The target, a phospholipase/carboxylesterase/thioesterase domain-containing protein from Alphaproteobacteria, has the sequence: MATTILTGPRRAPTSGQSPKGLVVSLHGYGSNGDDLISLAPYWDRLLPDVQFSSPNAPTQVPSFGAMYQWFAIESMDPVHLAKGAKEAAPLLEAFLEAEMARFNVTKAQTALVGFSQGTMMALQVGLASKEAYAGILGFSGALVGNPDLASKPPVLLVHGDQDDVVPLAASQMAQQFLSQAGLDARLHVSPRAAHTIAMDGLQLGGAFLARVLKGA

The starting design is a 66-residue minibinder: GLEEIAAEFLRRARKVGSDDALVALFDETLRDFSRKHGLEELDDLYALLFRAAPKAHAEMKARERQ

Predicted complex (target, then binder):
């Protein structure tokens, strides 16, 4: 049986050249790829040779039309979140393989970006890859379940200190674990920000992506 | 083993007065484990502590309401 390949908006390199890097952005629960592809213009000056791709998650949320989820959220219980992320991982992995093939880039030239539930997915898939991705940029999320560390990509976590949906402690605990496990894992706390991507985090995220993609 | 370490984390976590203290205790627990046992099973310990932390937070909030 063929695996379903996710779809979603893409933004070609502003240089007009063949991509030298790929950023895959993963939206949160009840959002879509259009929401996250909108971050790409903020990073154009730093990443002129980078392809941006922002897939819609596999399952539509019943309440609204073009809004999607990676997995259903029945509770914030860590066991349920971990199960959801693990079940959704194969679809994201298939998309990443297809996207890297489409643009002729390797995992070492690919960075994962997530927001909220999308960060849970980025960490789930990115850390479990035997071959390291260029980096993982996680906004407002968590490392759920038992992380199957198979490689040590650089990680930047960004989190608002007033987040009342996913507590800041989730990013703090993730950073502590990843650092103890030997990864270059860092955390930026956005002051007075809630469950959102603030401008300071967006700017630091861009700098991180430029570093891990070597300015592509 | 790991269940005993997670149980001790929970007992101590129930006595902290802030999220910052809970996070510090989490970090201490991981560092003490890795110093004694290396990196083997550190991911399993993370999963147990991550599961335990919401329980401790909820009990702290319940005490504050009394």
């Amino acid at each position: 049986m063929a695996t379903t390949i996710l779809t979603g908006p893409r933004r070609a390199p502003t240089s007009g050249q063949s991509p030298k890097g790929l950023v895959v952005s993963l939206h949160g629960y009840g959002s879509n790829g259009d929401d996250l592809i909108s971050l790409a213009p903020y990073w154009d000056r730093l990443l002129p040779d980078v392809q941006f791709s922002s897939p819609n998650a596999p399952t539509q949320v019943p309440s609204f039309g073009a809004m999607y989820q990676w997995f259903a959220i029945e509770s914030m219980d860590p066991v349920h979140l971990a199960k959801g992320a693990k079940e959704a991982a194969p679809l994201l992995e298939a998309f990443l393989e297809a996207e890297m093939a489409r643009f002729n880039v390797t995992k070492a030239q690919t960075a994962l970006v997530g927001f909220s539930q999308g960060t849970m997915m980025a960490l789930q898939v990115g850390l479990a890859s035997k071959e390291a991705y260029a980096g993982i940029l996680g906004f407002s999320g968590a490392l759920v379940g038992n992380p199957d560390l198979a490689s040590k990509p650089p990680v930047l976590l960004v989190h608002g200190d007033q987040d009342d949906v996913v507590p800041l402690a989730a990013s703090q605990m993730a950073q502590q674990f990843l650092s103890q496990a030997g990864l270059d894992a860092r955390l930026h706390v956005s002051p007075r920000a809630a469950h959102t991507i603030a401008m300071d985090g967006l700017q630091l995220g861009g700098a991180f992506l430029a570093r891990v993609l070597k300015g592509a | 083993g790991l269940e005993e370490i997670a149980a001790e984390f929970l007992r101590r976590a129930r006595k902290v007065g802030s999220d910052d203290a809970l996070v510090a205790l989490f970090d201490e627990t991981l560092r003490d484990f890795s110093r004694k046992h290396g990196l083997e099973e550190l991911d399993d310990l993370y999963a147990l502590l991550f599961r335990a932390a919401p329980k401790a937070h909820a009990e702290m909030k319940a005490r504050e309401r009394q």

The site centres on a target helix bearing M173, Q176, F177 and Q180, flanked by a loop around L143 to P147 and by P78 and V79. The binder meets it with its second and third helices. All structures and binding outcomes here are computed predictions, and none has been measured. Each design adds one mutation to the template, the best design so far.

The first mutation, L42->M, probably loosens binding relative to the starting design. L42, in binder helix 3, rests against target F177, Q180 and A181, whereas the methionine variant has no reliably predicted binding position. Methionine is also hydrophobic, so the loss suggests that the shorter, branched shape of leucine matters. L42 stays.

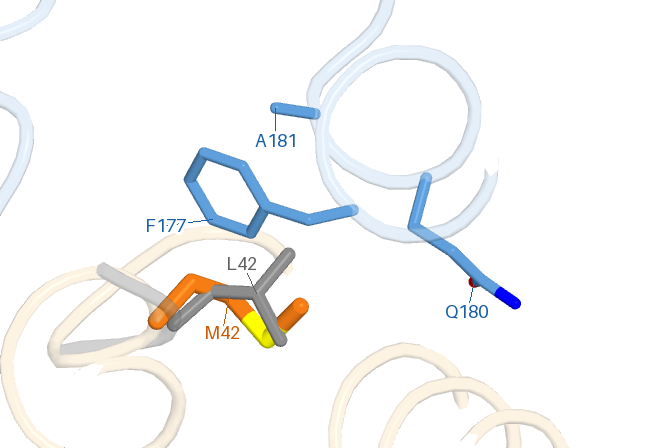
L42->M is overlaid on the template's pose, with the old side chain in gray, the new one in orange, and target F177, Q180 and A181 in blue. The close-ups each come from a single predicted structure, whose polar contacts are dashed; the text goes by what most predictions agree on, which may be fewer bonds.

By the model's reckoning, the S34->L variant is a weaker binder than the template. S34, in binder helix 2, forms a hydrogen bond to target Q180. A leucine side chain cannot make that bond and needs more room. Either could contribute, but the variant's placement is too uncertain to tell, and the template is unchanged.

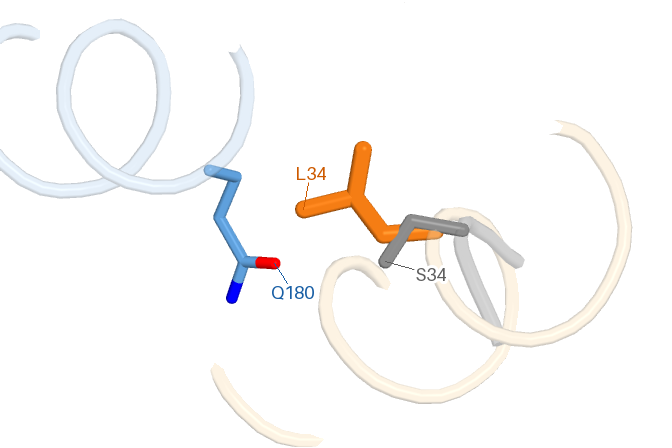
S34->L is overlaid on the template's pose beside target Q180.

With R51->T, predicted binding comes out stronger. In binder helix 3, R51 leans on target V79, while threonine only grazes P78 and V79. Elsewhere, binder D43 gains contact with target N146, and binder Y46 loses contact with target P147. These shifts do not clearly explain the gain, although a long, charged side chain may be a poor neighbour for this nonpolar patch. T51 enters the template.

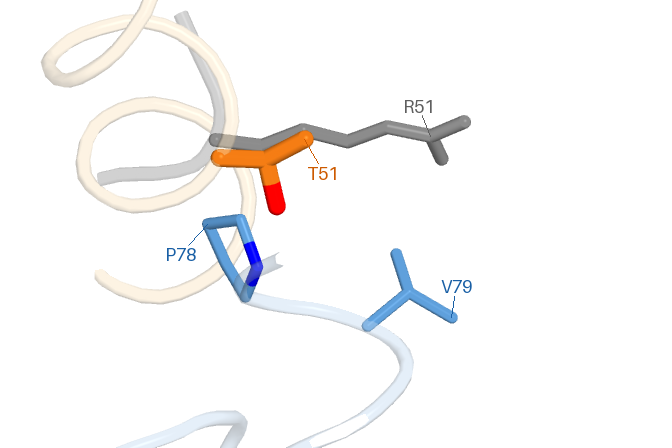
R51->T is shown with target P78 and V79.

The mutation S34->I gives a large loss of predicted affinity. In the current template, the binder's serine only brushes target Q180, so a lost hydrogen bond is an unlikely explanation. The isoleucine variant cannot be placed with confidence. This template may have trouble accommodating a bulky group here, and it keeps its serine.

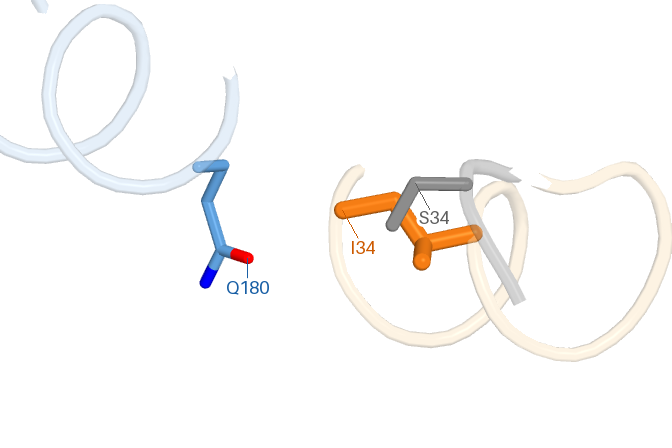
S34->I is shown with target Q180.

Binding is probably far looser after L30->D. L30, in binder helix 2, lies against the ring of target F177, and no dependable complex emerges with aspartate. The likely cause is that a nonpolar contact gives way to a charge that is costly to remove from water. The mutation is dropped.

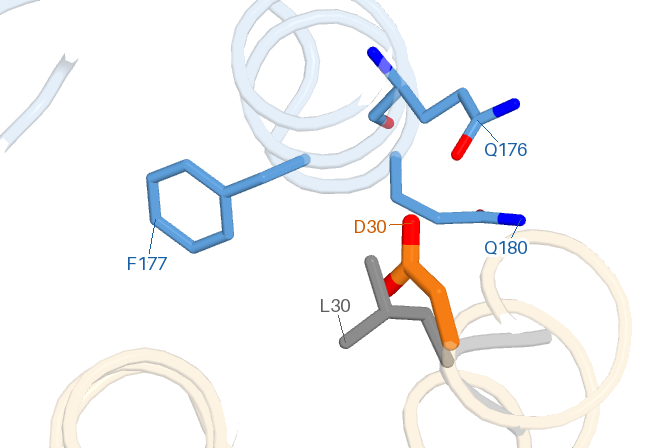
L30->D is overlaid on the template's pose near target Q176, F177 and Q180.

The model rates the F50->L variant a weaker binder than the template. F50, in binder helix 3, contacts target P78 and V144. Leucine reaches the same residues, though binder Y46 loses its contact with target M173. The smaller side chain presumably fills this space less completely than a flat ring, and F50 is retained.

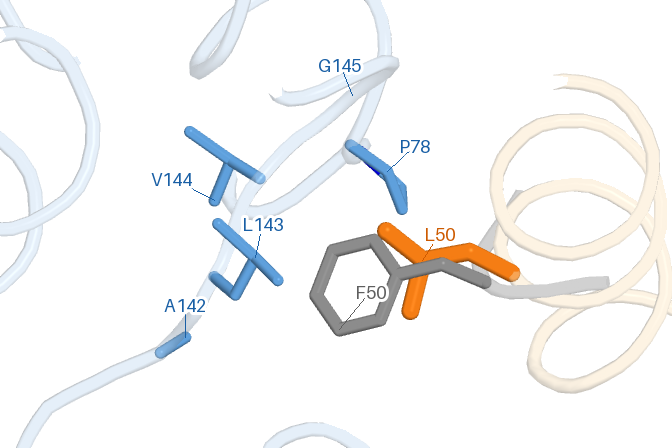
F50->L is shown with target P78 and A142 to G145.

With D27->A, computed binding comes out stronger. In binder helix 2, D27 sits against target Q176. Alanine preserves that contact, and its backbone forms a hydrogen bond to target Q180. In exchange, binder V23 loses a backbone hydrogen bond to Q176, and binder R31 and Y46 lose their packing against target Q180 and M173, respectively. A small, uncharged, helix-favouring residue may let the two helices settle together more comfortably. A27 joins T51 in the template.

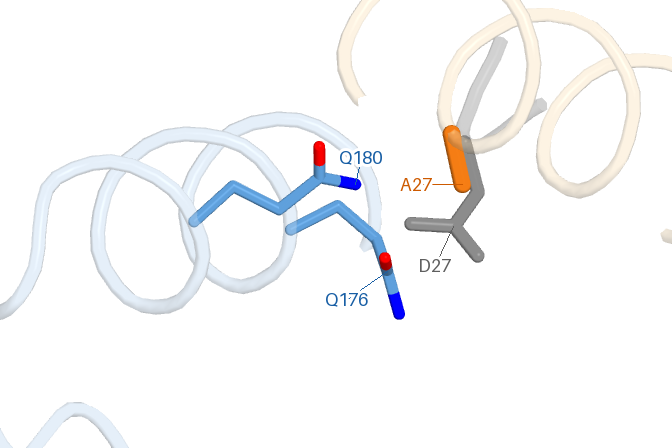
D27->A is shown with target Q176 and Q180.

For A53->R, predicted affinity falls sharply. A53, in binder helix 3, touches target M173. Arginine does too, but the neighbouring binder residue P54 loses contact with target P78. This suggests that the long, charged side chain crowds a spot suited to a methyl group and disturbs the packing next to it. The template keeps alanine.

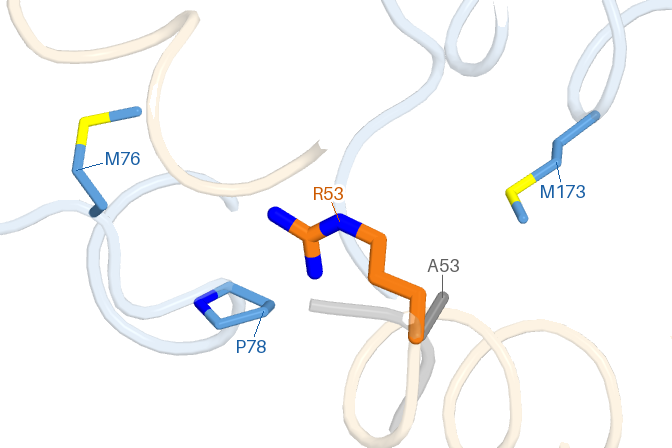
A53->R is shown with target M76, P78 and M173.

The mutation F50->Y probably makes binding much looser. In this template, binder F50 nestles among target P78, V144 and M173. Tyrosine keeps P78 and V144 but loses M173. Binder A47 also loses target G145, while binder Y46 gains target P147. The only chemical addition is a hydroxyl, which appears to be too polar or too bulky for this hydrophobic spot. The design is set aside.

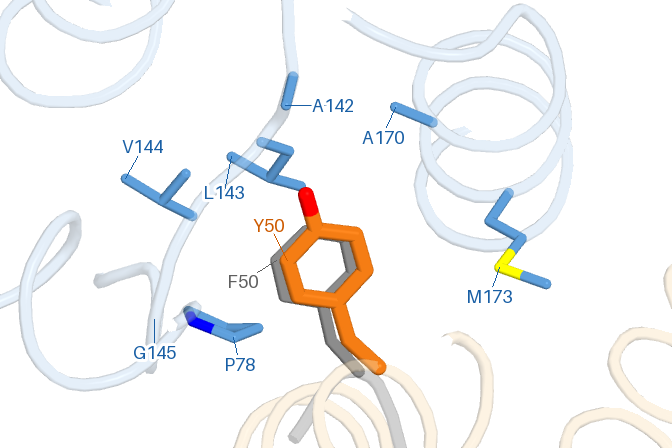
F50->Y is shown with target P78, A142 to G145, A170 and M173.

By the model's reckoning, the F26->L variant is a far weaker binder. F26, in binder helix 2, covers target M173 and Q176, and with leucine the binding position becomes uncertain. Aromatic rings often pair well with methionine, and leucine may lack the reach and broad face to substitute. F26 remains.

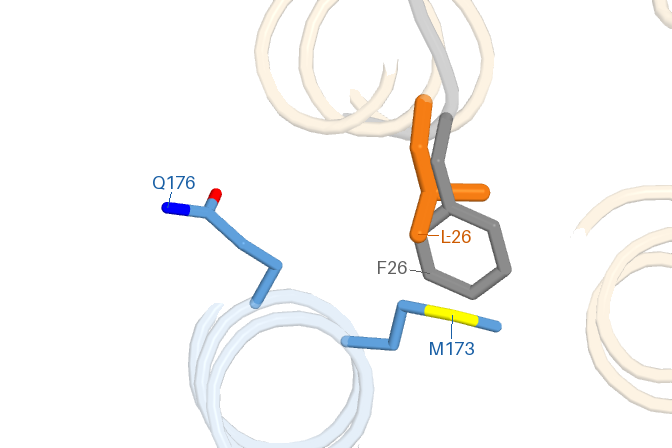
F26->L is shown with target M173 and Q176.

With Y46->D, modelled binding comes out much weaker. Y46, in binder helix 3, lies against target L143 and F177 and forms a hydrogen bond to the L143 backbone. The aspartate variant has no trustworthy bound arrangement. Its side chain is probably too short to bridge the target's helix and loop, and it brings charge to a nonpolar surface. Y46 is kept.

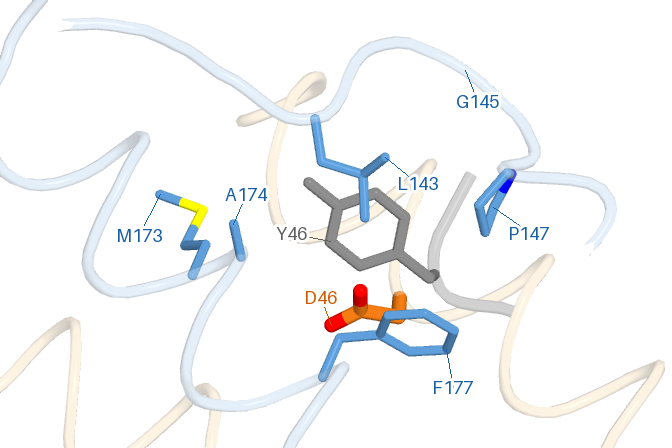
Y46->D is overlaid on the template's pose among target L143, G145, P147, M173, A174 and F177.

The mutation D20->H leaves predicted affinity about level with the template. Binder D20 only skims target Q172, and histidine makes no consistent contact with the target. Such a peripheral position seems to contribute little with either residue, and the mutation is not carried forward.

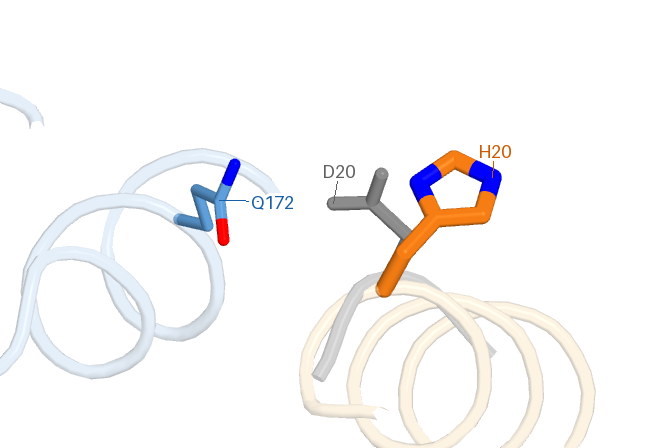
D20->H is shown with target Q172.

Binding is probably far looser with F50->E. The binder gives up the ring that meets target P78, V144 and M173, and the resulting complex cannot be modelled with confidence. Burying a carboxylate there is likely to be costly. Taken with leucine and tyrosine, glutamate points to a need for a side chain both large and nonpolar, and F50 stays.

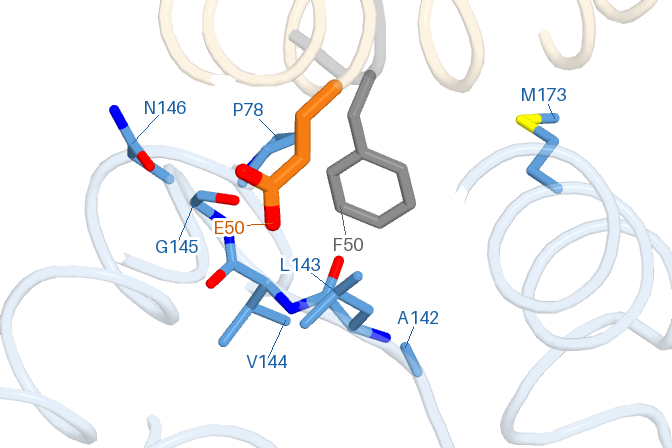
F50->E is overlaid on the template's pose with target P78, A142 to N146 and M173.

On the present template, the model rates S34->I a stronger binder. Where the binder's serine hardly reaches target Q180, isoleucine packs against it. Binder L30 also gains contact with Q180, and binder Y46 with target P147. Meanwhile, binder L39 loses target A181, and binder D43 loses target N146 and F177. The same mutation fared far worse earlier, and the two templates differ only by D27->A, so its effect depends on position 27. Perhaps alanine, two turns away, seats helix 2 in a way that accommodates the extra bulk. I34 is carried forward.

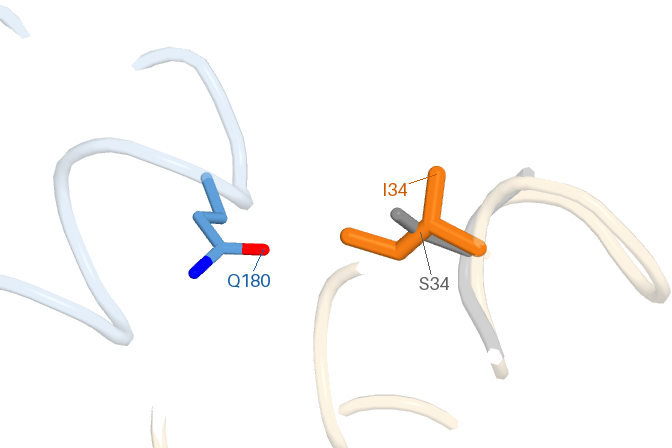
S34->I is shown beside target Q180.

With P54->M, predicted binding comes out much stronger. P54, in binder helix 3, contacts target P78, and methionine keeps that contact while extending to target P167. Binder R31, A47 and F50 gain packing against target Q180, G145 and A170, respectively, while binder F26 loses target Q176 and binder Y46 loses target P147. The gain may reflect both the longer nonpolar side chain and the removal of a proline, which interrupts a helix's backbone hydrogen bonds. M54 is adopted.

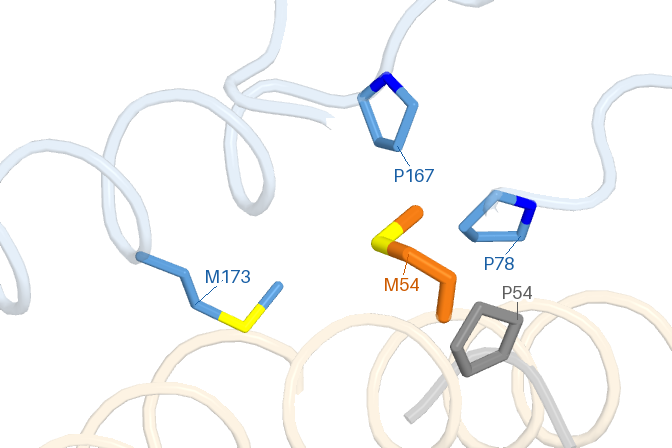
P54->M is shown with target P78, P167 and M173.

The best design overall combines D27->A, S34->I, R51->T and P54->M. It has a confidently modelled interface and is predicted to bind far better than the start. Its sequence is: GLEEIAAEFLRRARKVGSDDALVALFAETLRDFIRKHGLEELDDLYALLFTAAMKAHAEMKARERQ

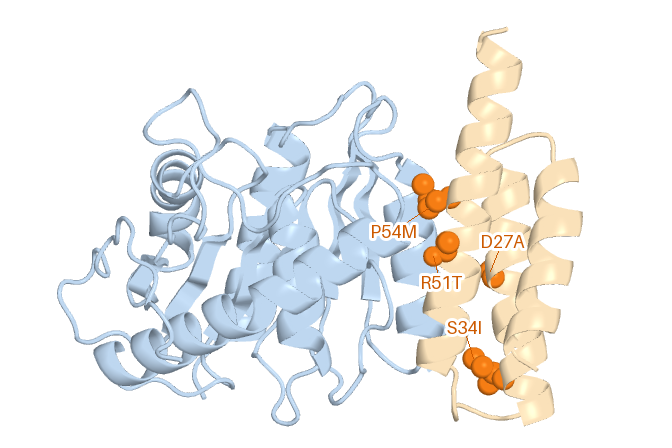
The final complex is shown with the target in pale blue, the binder in pale orange, and the side chains that differ from the start as orange spheres.

Against this target, the predictions favour a closely fitted nonpolar face over M173, F177 and the patch around P78. On the binder, aromatic F26 and F50 flank target M173, and leucines at 30 and 42 meet target F177. Binder Y46 supplies a ring for packing and a hydrogen bond to the target's L143 backbone. Binder D43 and D44 add hydrogen bonds to the same target loop, though their importance is untested.

Around this core, the predictions favour small alanines at binder positions 27 and 53, threonine over arginine at 51, and methionine over proline at 54, within reach of target P78 and P167. Isoleucine at 34 helps with A27 present but hurts with D27. They disfavour acidic residues at 30, 46 and 50, arginine at 53, and even conservative replacements within the core: leucine for either phenylalanine, tyrosine at 50, or methionine at 42.